The target is a DUF306 domain-containing protein from Labrys.

Target sequence: MRVLRSLALAALSAVTLTSCSMFGSVPPNNVPPTLPKPMDSKASRPFPMNRTFAAISYKDQQFKDDRPTILVSDSYRGTGFSACNNWSATIIPRADQRMAIGPVAISKRKCADRLMHNEQVFLFVMRTSTDWSYDGYTLTLRGPYGEMKFQPAA

Starting nanobody, numbered sequentially along the chain: QVQLQESGGGLVQAGGSLRLSCTTSGFWFGPIVISWFRQAPGEEREFVGAINERGGRTDYADSVKGRFTISRDNAKNTFYLQMNSLKTEDTAVYYCAAGLPLSLGDSRPEQYEFWGQGTQVTVSS

Structure prediction before any mutation:
Amino acid sequence: MRVLRSLALAALSAVTLTSCSMFGSVPPNNVPPTLPKPMDSKASRPFPMNRTFAAISYKDQQFKDDRPTILVSDSYRGTGFSACNNWSATIIPRADQRMAIGPVAISKRKCADRLMHNEQVFLFVMRTSTDWSYDGYTLTLRGPYGEMKFQPAA
Amino acid sequence: QVQLQESGGGLVQAGGSLRLSCTTSGFWFGPIVISWFRQAPGEEREFVGAINERGGRTDYADSVKGRFTISRDNAKNTFYLQMNSLKTEDTAVYYCAAGLPLSLGDSRPEQYEFWGQGTQVTVSS
């Protein structure tokens, strides 16, 4: 197990956010999304290729039934279930914990409005993710619209 | 980049009606939920209701169900909160907010990334 270098708790990152209106609590005024903080690469395991993961949460919201899934093959083909439909895209997780996601193709099944909404949120947040981390069990994708956490599918 | 602006607040007598507007700009994506919250002095923001942009589904807090209606215009740039049978306890600053909650009725303000500045509604007896 690699020992974390003492991540000098990113005081530099806090300083770069001296524009107070862009950080902190969400006031009545709109604040643009900020980029996620850089991940500690020493804490992350390699991206879990060829394993199906199920979405367990988006921010503090839980996926309950019909959980979306993601599998990324060795050929960088991402596939899964998005609460109603099946989806596919090119997904390139880089060793520096960055990621690129290409255009998403999706099947055309119709489901109940709740499932269609969950699908749209899942696909939107997943396709706009720019960073990932993996601790050996939980896979996290991060982007301007928050983070989504995944665990191995049963 | 995403901006919300409320309007239509004012003073109204109990039993009366008022319609609030939420004008949106800068939205480019489809699954946004638009919600209304309200905040009385010294209280936390309280969920009033929400509308799913695409499906036309709505959800309301129990305290306003049957009296308040959320709708959108056909151009999809403006959302409305129609408030009927107003009571003095409806007095508050009303906010519209936008986010990506999985549940349409998610009452937690932190699930909404974008907020308007609020409009005052005062219901007199």

None of these binders was made or assayed, so all structures and binding outcomes are computed predictions.

## Variant 1: E113L

Problem: Is predicted binding increased, decreased or unchanged by E113L in the binder's CDR3?

Solution: Greatly decreased. The binder's E113 forms a salt bridge with target K59, which leucine cannot do. The variant has no reliable modelled placement, so it is unclear whether the lost charge or something particular to leucine is responsible. The starting design remains the baseline.

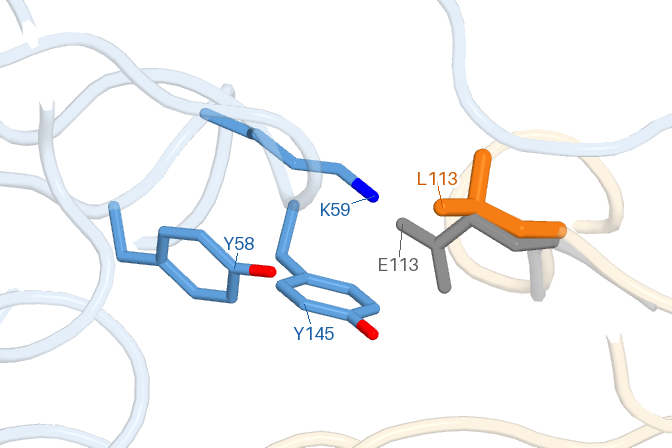
E113L laid onto the earlier pose near target Y58, K59 and Y145, with the old side chain gray, the new one orange and target residues blue. Throughout, dashed lines are the polar contacts of just the one model drawn; the description keeps to bonds found in a majority of the models.

## Variant 2: N52S, R57G, L100V

Problem: What do N52S and R57G in CDR2, together with L100V in CDR3, do to predicted affinity?

Solution: They raise it. Binder N52 only grazes target H117, whereas the smaller S52 rests against it and hydrogen-bonds to both H117 and Q120 on the target helix. G57 gives up most of arginine's contact with target D113. V100 keeps leucine's hydrophobic contacts with target F124 and Y145 and trades Y58 for V121.

The binder repositions, gaining backbone hydrogen bonds from its R54 to target Q120 and its L102 to target H117, while its F29 meets target R127. Better hydrogen bonding along the helix may explain the gain, though no single substitution can be credited. All three enter the baseline.

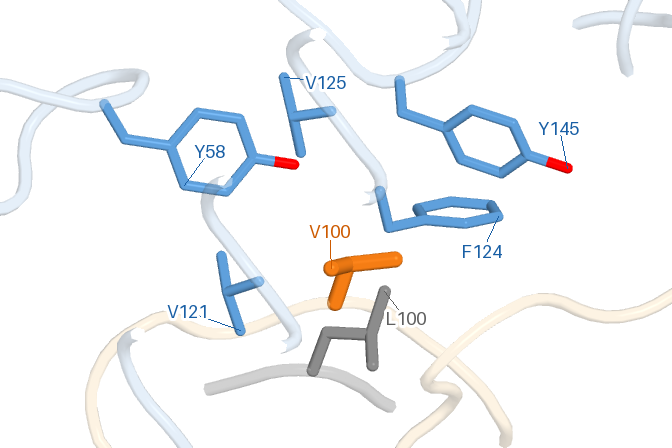
L100V beside target Y58, V121, F124, V125 and Y145.

## Variant 3: V100L, L102N, F114Y

Problem: True or false: with V100L, L102N and F114Y in CDR3, the nanobody is predicted to bind less well than the baseline.

Solution: True, by a wide margin. In the baseline, binder V100 lies against target V121, F124 and Y145, binder L102 against target Q61, F63, N118 and V121, and binder F114 against target N30 and V31. The variant cannot be placed with confidence. Disturbed hydrophobic packing is a plausible cause, but this variant cannot separate the three substitutions. None is kept.

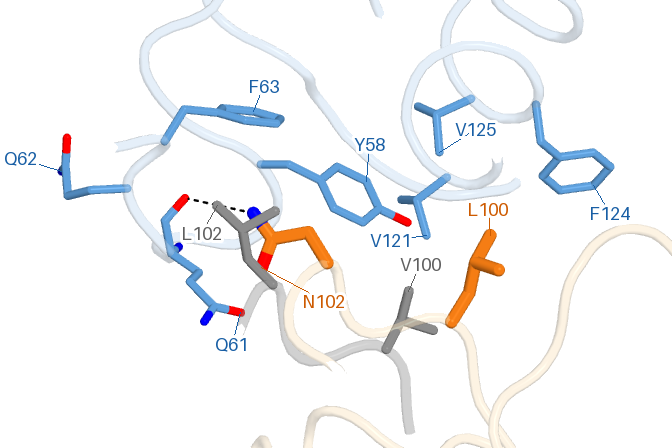
L102N and V100L among target Y58, Q61, F63, V121 and F124.

## Variant 4: L102Y

Problem: What is the predicted binding consequence of L102Y in CDR3?

Solution: Decline. Tyrosine retains leucine's contacts with target Q61, F63, N118 and V121 and the backbone hydrogen bond to target H117. However, the backbone bond to target Q61 disappears, as does the bond from binder S52 to target Q120. The larger ring probably fits this site only at some cost to the surrounding geometry. Leucine stays.

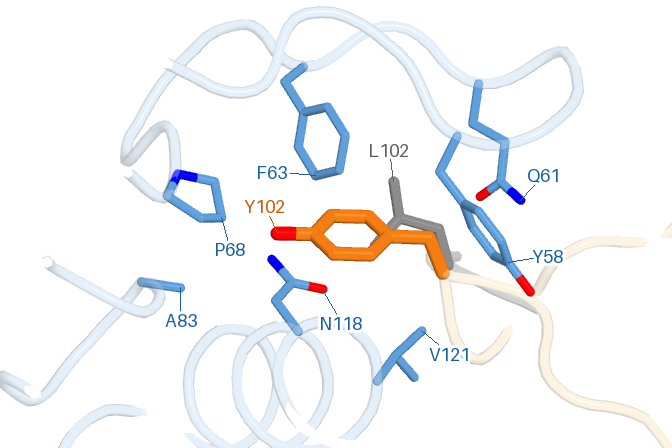
L102Y among target Y58, Q61, F63, N118 and V121.

## Variant 5: G55K

Problem: Rate G55K in CDR2 for its expected effect on binding.

Solution: Harmful, most likely. Binder G55 skims target D113 and Q120, and lysine likewise only skims target D113 and M116, forming no salt bridge. The binder moves and loses hydrogen bonds from its S52 to target H117, its R54 backbone to target Q120 and its S103 backbone to target Q61. Glycine may allow a loop shape that supports those bonds, and it is retained.

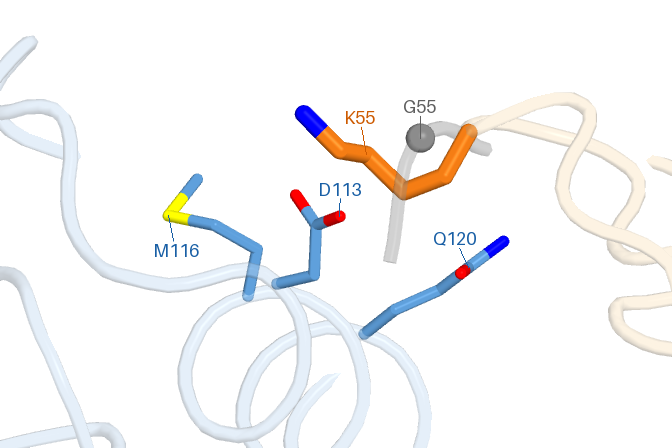
G55K near target D113, M116 and Q120.

## Variant 6: L102N

Problem: Classify predicted binding with L102N alone as increased, decreased or unchanged.

Solution: Sharply decreased. Binder L102 links the target's Q61 and F63 loop to the helix bearing N118 and V121, and with asparagine no dependable complex emerges. The two side chains are similar in size, which suggests that leucine's hydrophobicity matters. This substitution could by itself account for variant 3, although that does not clear the other two. The baseline is unchanged.

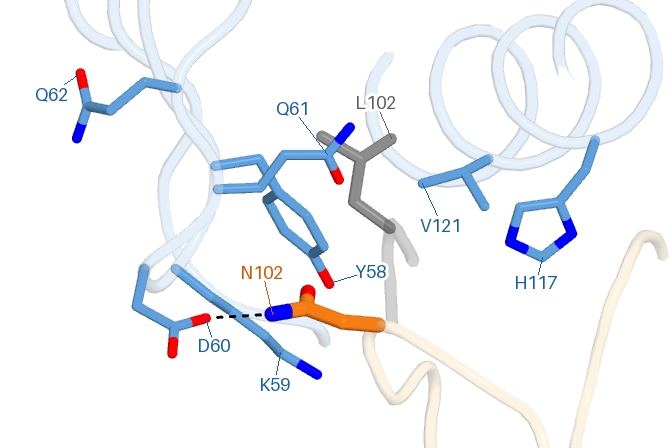
L102N near target Y58, Q61, H117 and V121.

## Variant 7: W28Q, V33H, F114Y

Problem: Say what W28Q and V33H in CDR1, with F114Y in CDR3, do to modelled affinity.

Solution: They lower it. Binder Q28 reaches target F124, where tryptophan has no lasting contact, and H33 brushes target H117 just as valine does. Binder Y114 leaves target N30 and V31 for P32 and Y145 and hydrogen-bonds to the target's P144 backbone.

As the binder shifts, it gains backbone hydrogen bonds to target R127 and K59. Yet its S52 loses the bonds to target H117 and Q120, and its E110 approaches the like-charged target D60. These costs may outweigh the gains, but they cannot be pinned on one substitution. All three are dropped.

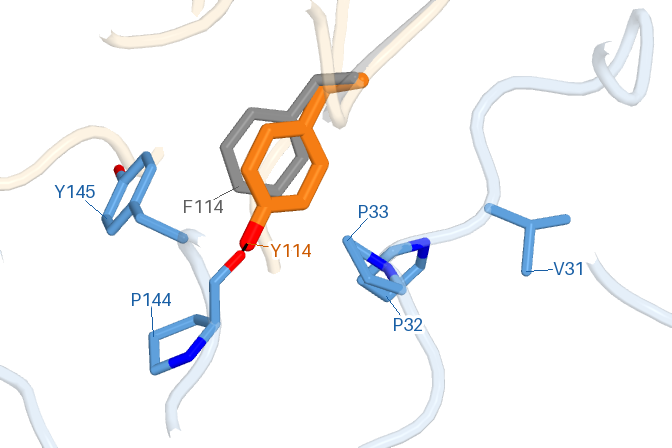
F114Y near target V31, P32, P33, P144 and Y145, with the old binder laid onto the new pose.

## Variant 8: E113W

Problem: True or false: with E113W in CDR3, predicted binding falls below that of the baseline.

Solution: False; it is predicted to improve. The salt bridge to target K59 is gone, and tryptophan instead lies against target P33 and Y145, whose rings suit a broad nonpolar partner. In the adjusted pose, binder Q111 hydrogen-bonds to target K59, perhaps compensating for the bridge. Binder I32 and L102 gain contact with target Q120 and Y58 respectively, while binder V100 leaves target Y145. W113 joins the baseline.

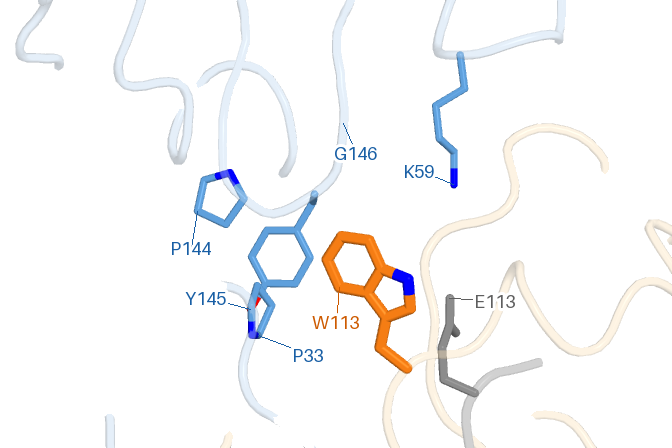
E113W beside target P33, K59, P144 and Y145.

## Variant 9: W28M, G55N, L102Q

Problem: Sum up the predicted binding consequence of combining W28M in CDR1, G55N in CDR2 and L102Q in CDR3.

Solution: A steep decline. In the baseline, binder W28 has no stable partner and G55 only borders the target helix, whereas L102 nestles among target Y58, Q61, F63, N118 and V121. The variant yields no trustworthy pose. By analogy with L102N, the polar glutamine is the likeliest cause, though it is not isolated here. The baseline stands.

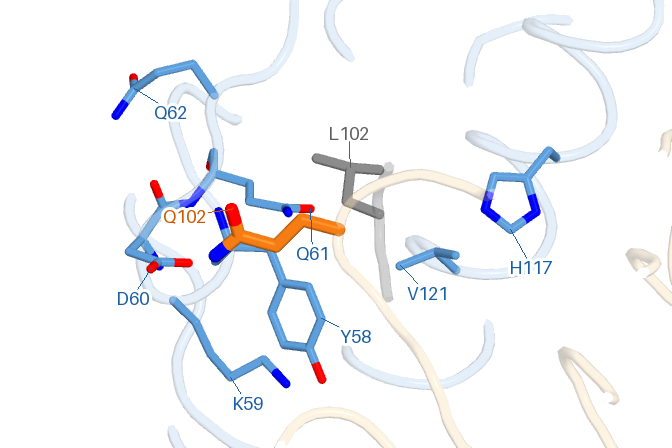
L102Q laid onto the earlier pose near target Y58, Q61, H117 and V121.

## Variant 10: V100F

Problem: How would you rate V100F in CDR3 for predicted binding?

Solution: Very harmful, most likely. Valine sits against target V121 and F124, while phenylalanine touches F124 and Y145. The binder is displaced: its S52 loses packing with target H117 and the hydrogen bond to target Q120, and its D106 loses a hydrogen bond to target Q61. The ring appears too bulky, even on a hydrophobic patch. Valine stays.

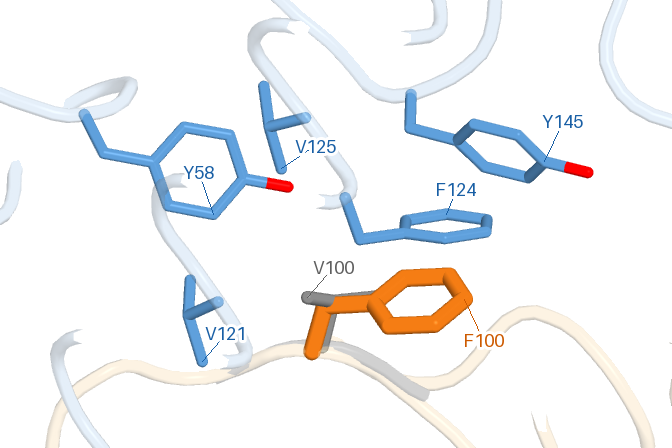
V100F beside target Y58, V121, F124, V125 and Y145.

## Variant 11: G26A

Problem: Does G26A in CDR1 leave computed binding increased, decreased or unchanged?

Solution: Decreased. Neither glycine nor alanine makes persistent contact with the target. Nearby, binder F29 parts from target R127, but the contacts offer no clear explanation. Glycine is kept.

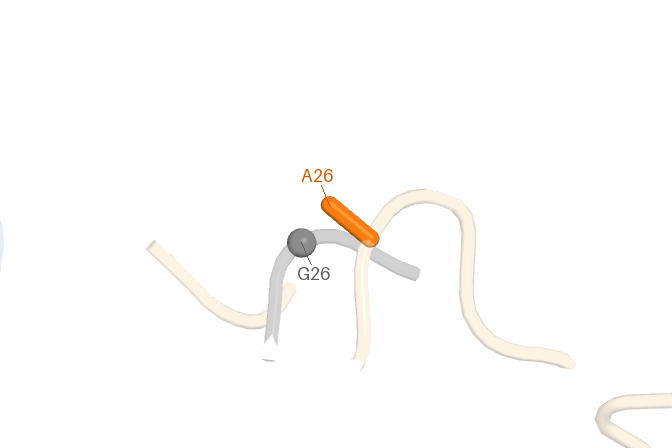
G26A, with the old binder laid onto the new pose and no target residue close enough to draw.

## Variant 12: L102G

Problem: What does L102G in CDR3 do to predicted affinity?

Solution: It lowers it severely. Leucine's extensive packing and its backbone hydrogen bonds to target Q61 and H117 give way to glancing contacts with target Y58, Q61, H117 and N118. The binder shifts, its I32 leaves target Q120, and its V100 gains a backbone bond to target K59. That bond apparently cannot make up for the space left empty between loop and helix. L102 remains.

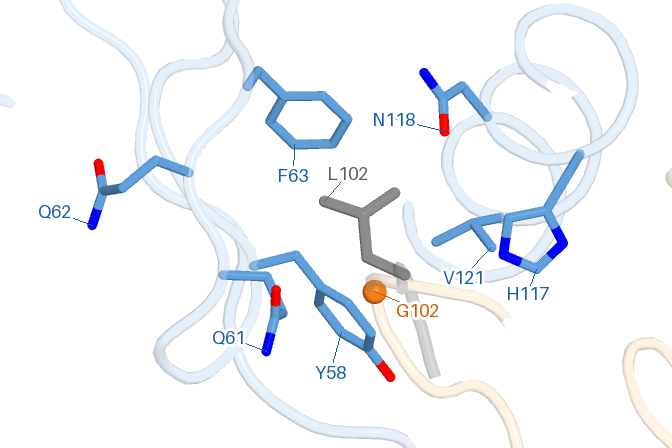
L102G among target Y58, Q61, F63, H117, N118 and V121.

## Variant 13: L104S

Problem: True or false: with L104S in CDR3, the binder is expected to hold the target less well than the baseline does.

Solution: True, far less well. Binder L104 makes only light contact with target H117, yet the serine variant has no credible modelled position. So slight a contact does not explain the result; leucine may instead help CDR3 hold its shape. The substitution is discarded.

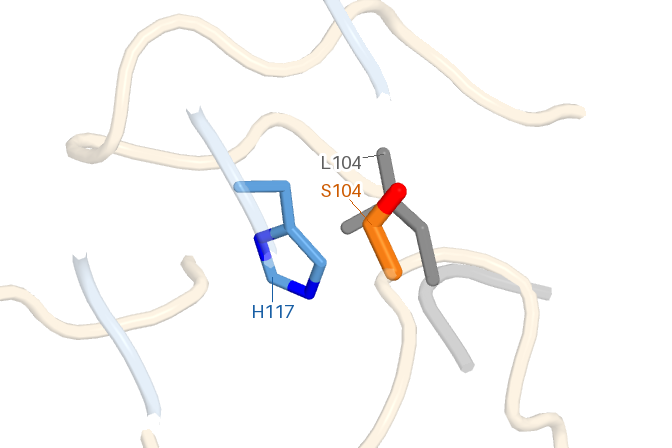
L104S laid onto the earlier pose beside target H117.

## Variant 14: G26I

Problem: Give a verdict on the modelled binding consequence of G26I in CDR1.

Solution: Decline. Isoleucine, like glycine, finds no steady partner on the target. The pose changes, and binder F29 again separates from target R127. Since both a small and a larger side chain do worse, the loop may rely on glycine's backbone freedom. G26 stays.

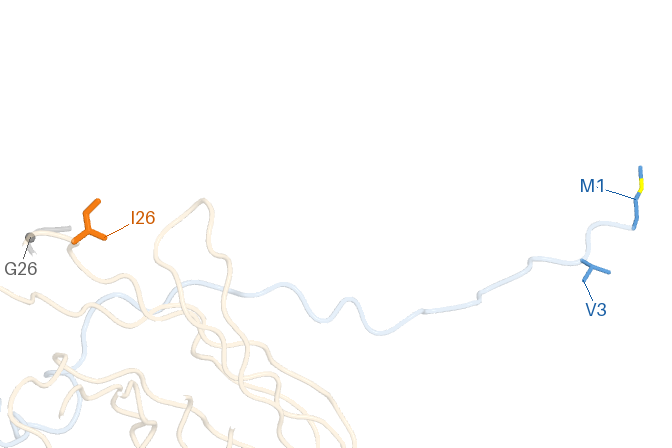
G26I with target M1 and V3.

## Variant 15: W113M

Problem: Rate W113M in CDR3 as a change to predicted binding.

Solution: Beneficial, most likely. Methionine lies against target P33 and Y145 just as tryptophan does, and binder F29 loses its contact with target R127, so the contacts do not explain the gain. A flexible, unbranched chain may fit this surface more easily. Given the result with leucine, albeit on an earlier baseline, hydrophobicity alone seems insufficient. M113 is carried forward.

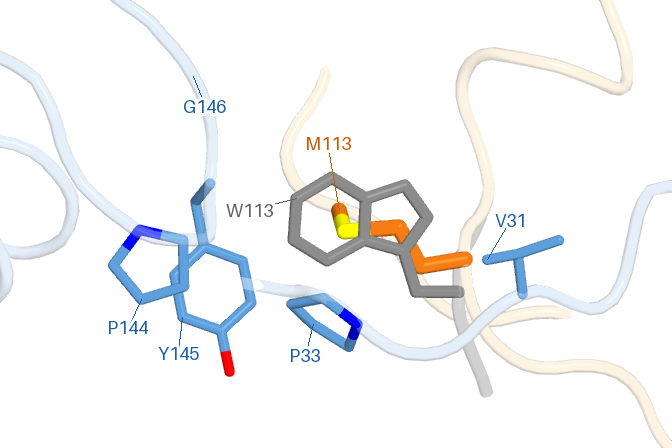
W113M beside target V31, P33, P144 and Y145.

## The resulting design

The best design carries N52S, R57G, L100V and E113M relative to the start and is predicted to bind far better.

Final sequence: QVQLQESGGGLVQAGGSLRLSCTTSGFWFGPIVISWFRQAPGEEREFVGAISERGGGTDYADSVKGRFTISRDNAKNTFYLQMNSLKTEDTAVYYCAAGVPLSLGDSRPEQYMFWGQGTQVTVSS

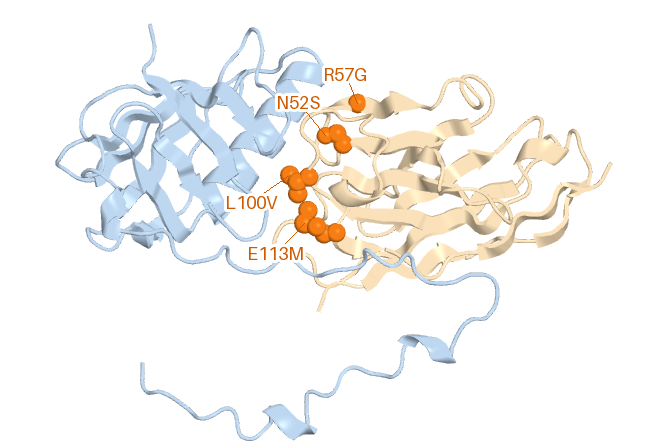
The whole final complex, with the target pale blue, the binder pale orange and side chains that differ from the start as orange spheres.

## What this target wants

The predictions favor a CDR3 that sets leucine at 102 between the target's Q61 and F63 loop and its helix at N118 and V121, with backbone hydrogen bonds to target Q61 and H117. They favor a compact aliphatic residue such as valine at binder position 100, against target V121 and F124. At binder position 113, methionine does best against target P33 and Y145, followed by tryptophan.

Polar contacts surround this core in the final model. Binder S52 hydrogen-bonds to target H117 and Q120, and several poorer variants lose one or both bonds. Binder D106, R108 and Q111 engage target Q61, D60 and K59 respectively, though these positions are never varied.

The predictions also favor keeping the binder's L104, G26 and G55, despite their limited or absent target contact. They disfavor a polar residue, tyrosine or glycine at binder position 102, phenylalanine at 100 and leucine at 113.